# Mutating a minibinder against a PIN domain protein

The starting design was a 68-residue minibinder with three helices, and it had no reliably predicted position on its target, a putative nucleic acid-binding PIN domain protein from Candidatus Kentron. All structures and binding effects described here were computed from modelled interfaces, not measured.

Target sequence: MDIVIDASAILTVIVDEPERNRVIEITTGHSLVGPGSLPWEIGNAFSSMLKRHRLSLKDAQQGLSIFQSVPIRYLAVDLENAVSIAHANNLYAYDAYFLDCASRHAVPLLTLDRPLRRATERIGVHVLEI

Starting binder: MTEAELEELERFLRRAKKVKSEEEAKELLDEFKKFLKNTDLPDETKKLMFNFFELAVYQHLAKQRKKQ

Predicted starting complex, target first:
Amino acid sequence: MDIVIDASAILTVIVDEPERNRVIEITTGHSLVGPGSLPWEIGNAFSSMLKRHRLSLKDAQQGLSIFQSVPIRYLAVDLENAVSIAHANNLYAYDAYFLDCASRHAVPLLTLDRPLRRATERIGVHVLEI
Amino acid sequence: MTEAELEELERFLRRAKKVKSEEEAKELLDEFKKFLKNTDLPDETKKLMFNFFELAVYQHLAKQRKKQ
């Protein structure tokens, strides 16, 4: 089946070993999908790590190269609906793109972000257990 | 990373696309871990690269099984 994966789940794969194994376990055998904004959020996280001197630029580029090899399909979202979801649930639009993506395509969401999990449950979209 | 190490990384990424079984995936991950151990990369960077590579390997395996 398809699973919408957000940036928090992907980043947990790289930094938090306990949830890392759980994310791998949940995603094994399934296709990863997400809004087109997902790579931009990954890029922003790496930029943040560079600003905090957690990685060199060359190391970040190698990590991004490997991320780009992960076969993720990017699906359309409805911007007006995403903004409506964000407003109703006190989220930023970046988070709402994942909810709209999951809702529009009738696929479950995998996220470790608690506010996003709660919003997903509120709008009746299936959120995967972690 | 040296140019030689970058070329080796590219070879690992190509191998990941062709993995056909869990046994091959585990062997490839072990080889990649040894490759990273021999680099001068910081430990945090090695963890990051290994974890993304593991995700990539198992996602490619899932794609291959759908083709079969």

Each mutant was built from the best design so far, called the parent sequence, and compared with it. Mutated positions always belong to the binder.

## 1. L to H at position 41, L to Q at position 48

L41 lay in a loop and L48 in the third helix, neither with dependable contacts. As far as binding the target went, the pair was predicted to be detrimental. The mutant also lacked a settled placement, so the cost of trading leucines for polar residues could not be traced to the interface.

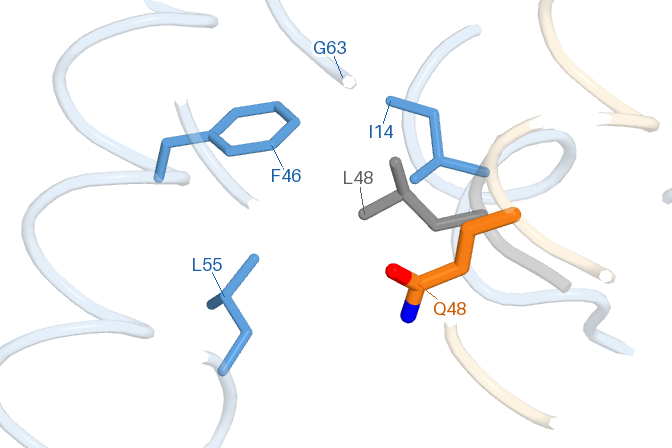
L to Q at position 48, with the old side chain gray, the new one orange, and target I14, F46, L55 and G63 blue. Here and below, any dashes link polar atoms that lie close in one sampled model; some don't hold up in repeat predictions, and the text doesn't count them.

## 2. F to Y at position 52, A to E at position 56

These mutations added a hydroxyl and a negative charge to the third helix. The mutant's computed affinity was lower than that of the parent sequence. Its position remained uncertain, and no contact could explain the drop.

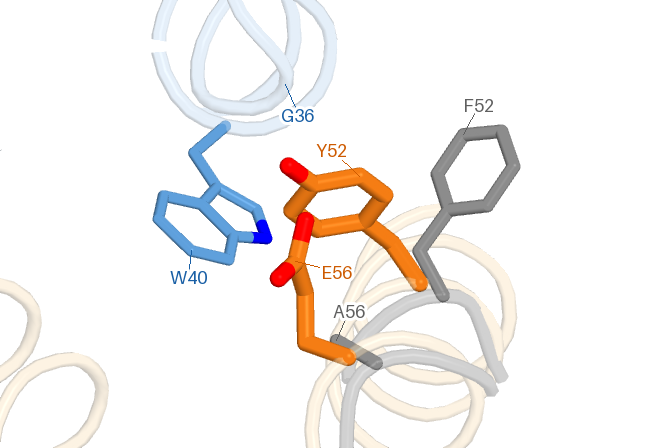
F to Y at position 52 and A to E at position 56 near target G36 and W40, with the old binder laid onto the new pose.

## 3. L to P at position 6, M to A at position 49

L6 belonged to the first helix and M49 to the third. Under these mutations, predicted binding was worse. No trustworthy interface emerged, though proline may have disturbed its helix, and alanine offered less nonpolar surface.

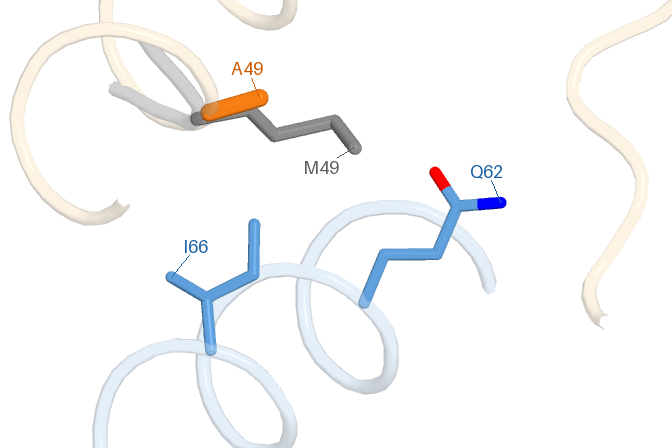
M to A at position 49, with target Q62 and I66.

## 4. M to L at position 49, A to R at position 56

The third helix received one conservative substitution and one long, positively charged side chain. With both applied, contact with the target was expected to weaken. The docking stayed unresolved, as did the cause.

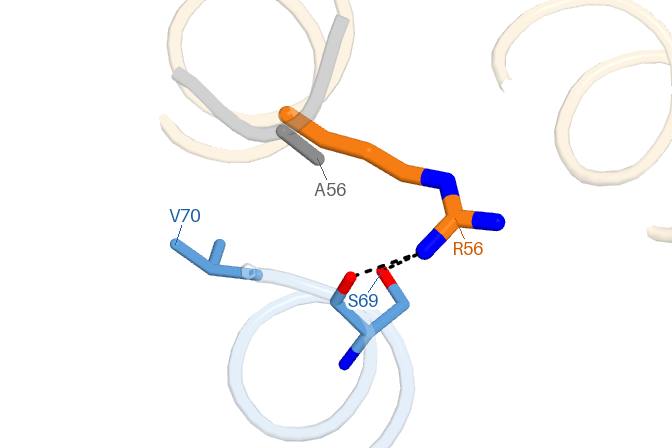
A to R at position 56, with target S69 and V70.

## 5. L to Q at position 48, K to Y at position 66

L48 and K66 sat toward opposite ends of the third helix. For binding, the combination was modelled as detrimental, again without a clear placement. Both mutants containing Q48 had now fared poorly, hinting that polarity was unwelcome there, although neither isolated it.

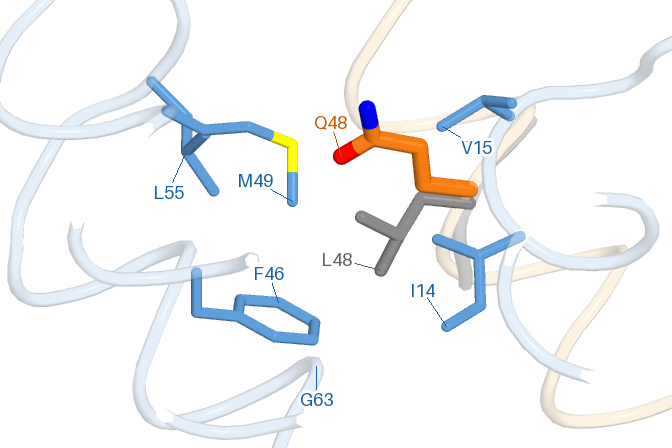
L to Q at position 48, with target I14, V15, F46, M49, L55 and G63.

## 6. K to E at position 47, E to P at position 54

Both original residues were charged members of the third helix, with no established partners. The mutant's predicted affinity fell below the parent's. Its interface was too uncertain to interpret, but a mid-helix proline removes a backbone hydrogen bond and may have bent the helix.

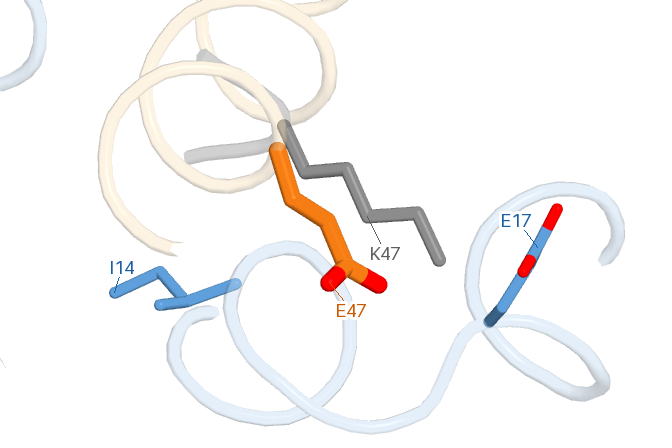
K to E at position 47, with target I14 and E17.

## 7. L to H at position 41, E to Q at position 44

The loop mutation returned, paired with removal of a negative charge early in the third helix. Computed binding was essentially unaffected, and the binder still had no definite seat. The starting design remained the parent sequence.

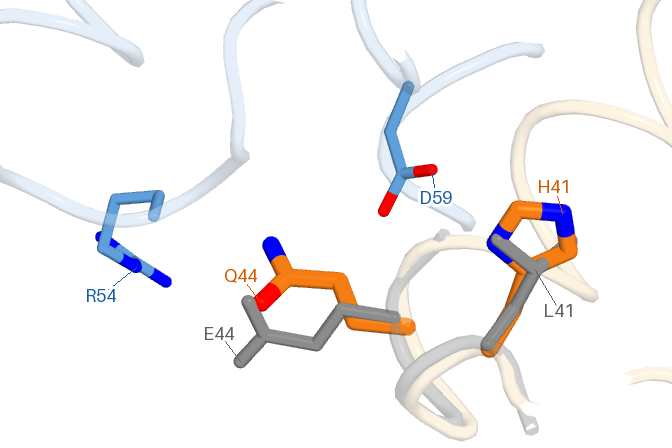
L to H at position 41 and E to Q at position 44, with target R54 and D59.

## 8. E to I at position 44, L to M at position 48

E44 and L48 lay about one helical turn apart, with no reliable contacts. When both were replaced, contact with the target was predicted to strengthen greatly, and this mutant became the parent sequence.

The binder now took a well-defined position, its third helix lying along the target. M48 nestled against target I14, F46, L55 and G63, while I44 only grazed target R54 and L55. Flexible methionine plausibly fitted this nonpolar pocket better than branched leucine, although replacing the glutamate may also have mattered.

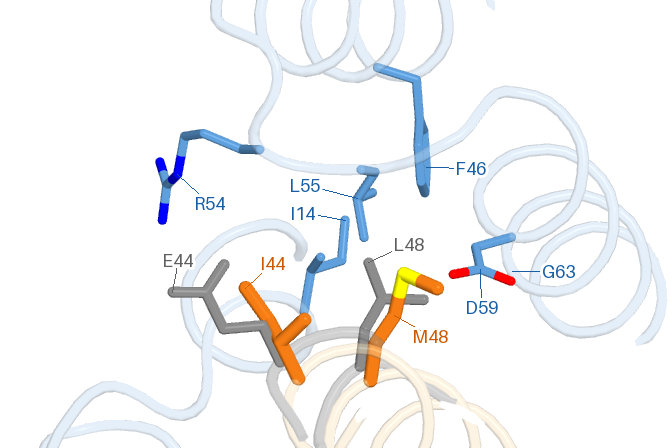
L to M at position 48 and E to I at position 44, with target I14, F46, R54, L55, D59 and G63.

## 9. F to W at position 52, L to A at position 55

F52 sat among target I10, I14, F46, G63, I66 and F67, and the binder's L55 rested on target I24 and V70. In terms of predicted binding, the mutations were strongly detrimental. The defined placement vanished, perhaps because enlarging one buried side chain while shrinking its neighbour spoiled the fit of the helix.

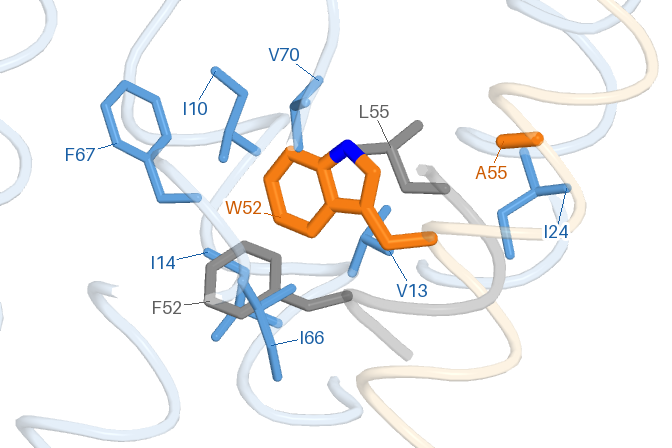
F to W at position 52 and L to A at position 55, with target I10, V13, I14, I24, I66, F67 and V70.

## 10. A to H at position 62

A62, late in the third helix, touched only G29 in a target loop. The mutant's modelled affinity was higher than the parent's, and H62 was carried forward.

Histidine lay against target G29, H30 and S31, hydrogen bonding to the backbone of G29 and S31 and to the S31 side chain. Its reach and polar ring apparently suited this site, outweighing a lost salt bridge between binder K66 and target D2.

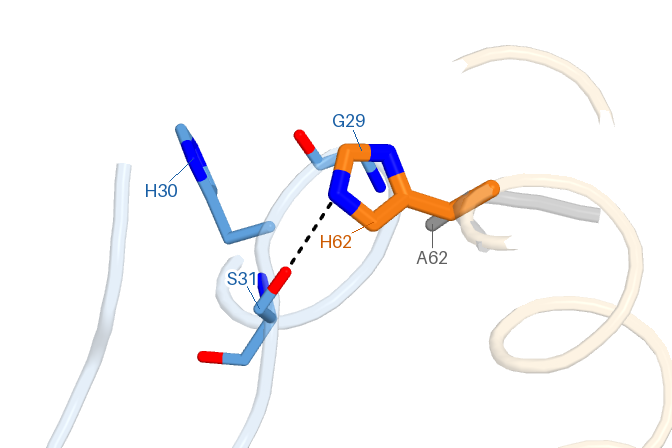
A to H at position 62, with target G29, H30 and S31.

## 11. F to S at position 53, Q to Y at position 59

F53 only brushed target I66. Q59 hydrogen bonded to the backbone of target T27 and H30 and leaned on target L32, V70 and P71. Under the two mutations, predicted binding was far worse, and the binder's position became uncertain. Tyrosine probably could not reproduce the bonds of the glutamine amide, though losing F53 may have contributed.

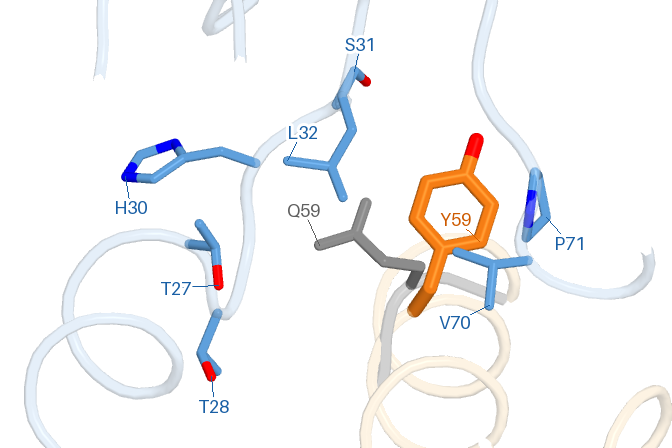
Q to Y at position 59, with target T27, T28, H30, S31, L32, V70 and P71.

## 12. T to V at position 45, F to L at position 53

T45 formed a hydrogen bond with target D59, while F53 lay at the edge of target I66. With these mutations applied, binding was expected to weaken. L53 sat more closely on I66, and V45 still touched D59 but could not hydrogen bond. Since valine resembles threonine in shape, the missing hydroxyl was the likelier cause.

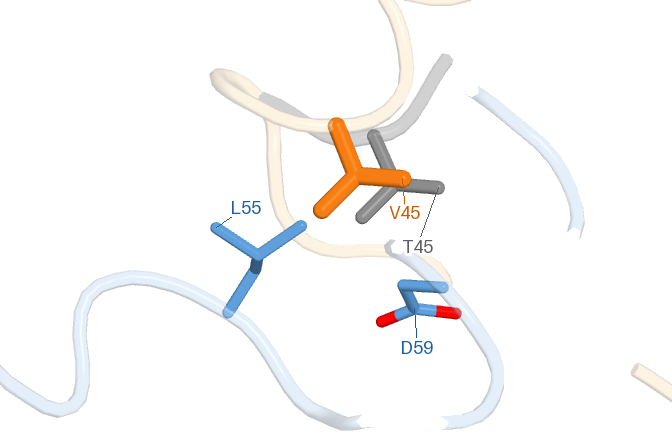
T to V at position 45, with target L55 and D59.

## 13. F to S at position 32, F to W at position 52

F32, in the second helix, skimmed target I66, and F52 filled the target's central hydrophobic pocket. For binding, the pair was computed to be highly detrimental.

S32 made no lasting contact. W52 kept the pocket contacts and added a hydrogen bond to the backbone of target I10, yet binder H62 and K66 each lost a bond to target S31, and binder M1 left target Q62. Tryptophan may have displaced the helix, or serine may have loosened the binder's core.

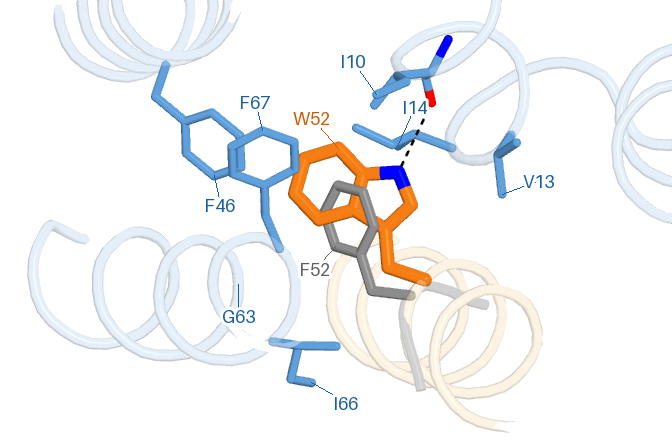
F to W at position 52, with target I10, V13, I14, F46, G63, I66 and F67.

## 14. A to L at position 56, H to S at position 62

A56 rested on target V70, and H62 engaged target G29 through S31. Predicted affinity was much lower than for the parent sequence.

S62 held only G29. L56 added contact with target S69 and binder K63 reached target P71, but binder H60 lost its bond to the S69 backbone. Serine was probably too short, and leucine may have crowded a close approach.

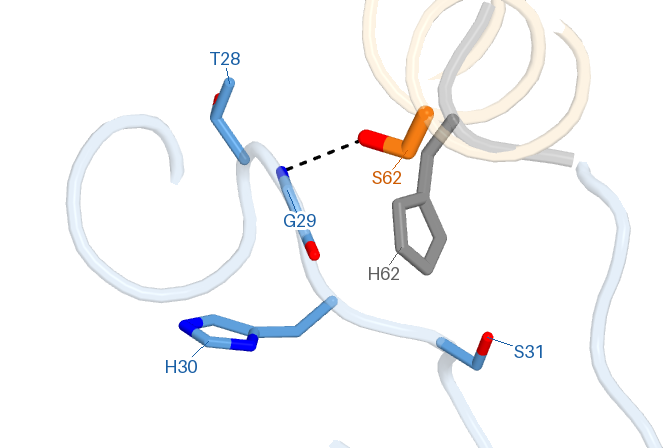
H to S at position 62, with target T28, G29, H30 and S31.

## 15. M to L at position 49

M49 lay against target Q62 and I66. Under this mutation, modelled binding was about the same, and the parent sequence was retained. Leucine touched the same residues, suggesting that either nonpolar side chain could cover this patch.

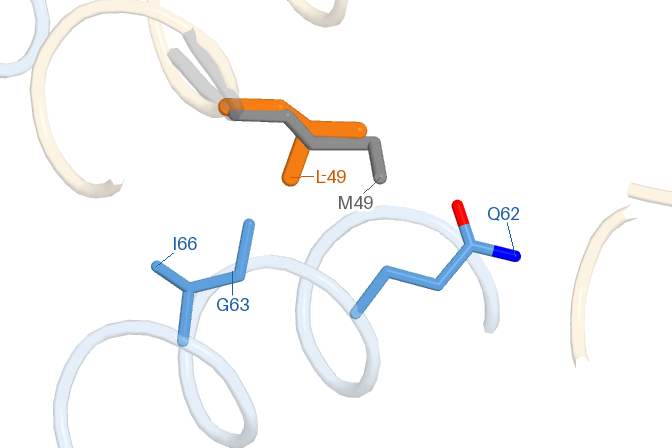
M to L at position 49, with target Q62, G63 and I66.

## 16. L to V at position 6

L6 made only glancing contact with target Q62. With valine in place, binding was expected to persist largely unchanged, and the mutation was not kept. V6 was equally peripheral, which probably explained the tolerance, even though binder F52 lost contact with target V13.

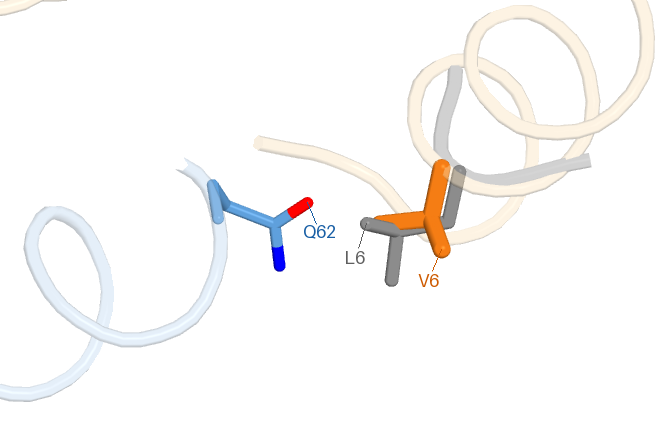
L to V at position 6, with target Q62.

## 17. L to W at position 55, Y to H at position 58

The binder's L55 touched target I24 and V70, and its Y58 covered target T28. As far as predicted binding went, these mutations were severely detrimental.

W55 reached target I5, I10, V13, I24 and L32 and hydrogen bonded to target T27. However, H58 scarcely met I24 and T28, and binder H62 lost its packing and backbone bond with target S31. The bulky indole may have gained its contacts at its neighbours' expense, although the smaller ring at position 58 could also have been responsible.

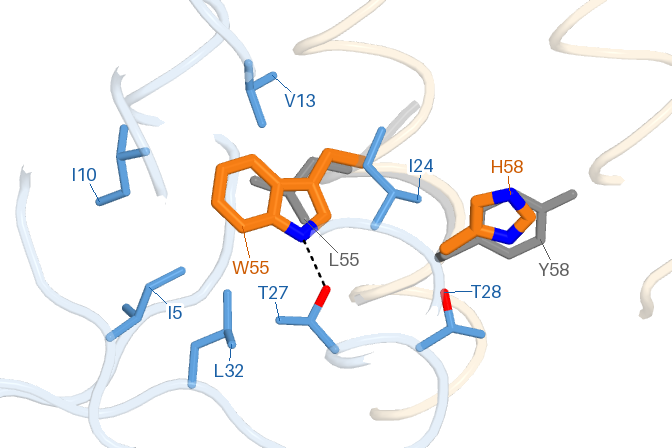
L to W at position 55 and Y to H at position 58, with target I5, I10, V13, I24, T27, T28 and L32.

## 18. N to H at position 51, F to L at position 52

N51 hydrogen bonded to target R20 and the backbone of target V13, beside F52 in the central pocket. The mutant's computed affinity was far higher than the parent's, and it became the new parent sequence.

H51 stayed against V13 and R20 while hydrogen bonding to target D16 and R20. L52 retained target V13, I14, G63, I66 and F67 but gave up I10 and F46. Binder E54 lost its salt bridge to R20 and took over contact with target I24 from binder L55. Histidine may have bridged the polar rim better, and leucine may have let the helix settle, but their effects were not separated.

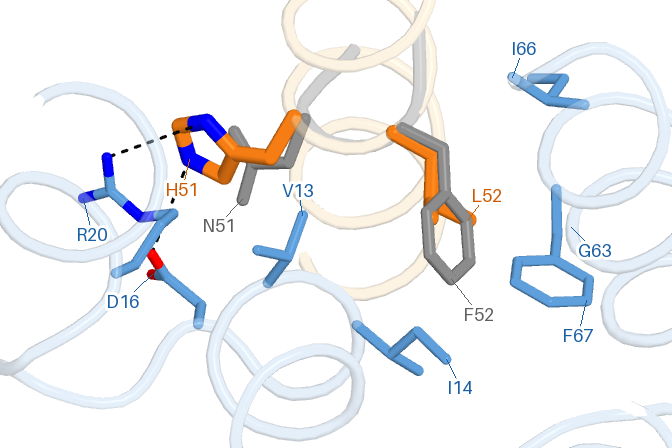
F to L at position 52 and N to H at position 51, with target V13, I14, D16, R20, G63, I66 and F67.

## 19. L to F at position 13, M to Q at position 49

L13, in the first helix, and M49 both pressed on target I66, with M49 also touching target Q62. Under these mutations, predicted binding was much worse.

F13 reached target S65 as well as I66, and Q49 hydrogen bonded to Q62 while staying on I66. Meanwhile, binder L9 lost I66 and binder H51 lost its bond to target D16. Extra bulk or polarity around I66 may have shifted the interface.

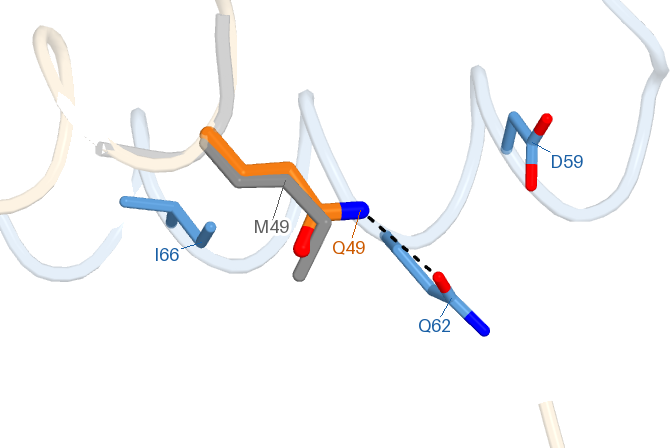
M to Q at position 49, with target D59, Q62 and I66.

## What this target wants from a binder

The best design was mutant 18, with a confidently modelled interface and far better predicted binding than the start. It carried E to I at position 44, L to M at 48, N to H at 51, F to L at 52 and A to H at 62.

Final binder: MTEAELEELERFLRRAKKVKSEEEAKELLDEFKKFLKNTDLPDITKKMMFHLFELAVYQHLHKQRKKQ

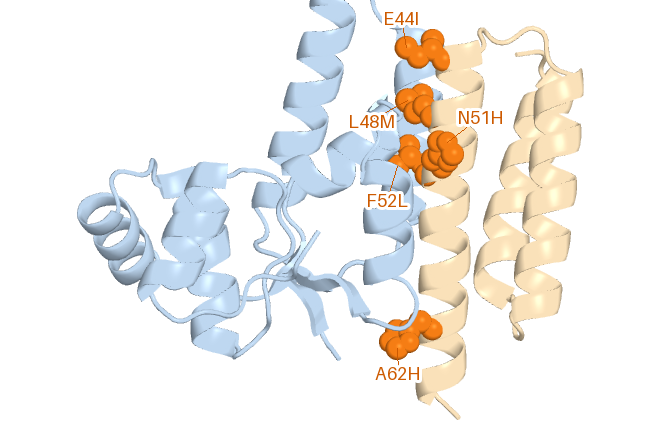
The final complex, with the target pale blue, the binder pale orange and side chains that differ from the start as orange spheres.

The predictions favored one long helix presenting medium-sized nonpolar side chains, M48 and L52, to the target surface around I14, F46, I66 and F67. Binder L9, L13 and M49 covered target I66, with leucine also tolerated at position 49, while binder L55 and the small A56 rested on target V70.

Around this core, they favored polar side chains of the right reach: T45 for target D59, H51 for target D16 and R20, and Q59 and H62 for the target backbone between T27 and S31.

They disfavored mutants with tryptophan at position 52 or 55, proline in a helix, glutamine at 48 or 49, or loss of the hydrogen-bonding residues at 45, 59 and 62. Those warnings came from paired mutations and remain inferences. Repeatedly, new local contacts accompanied poorer predicted binding when established hydrogen bonds were lost elsewhere.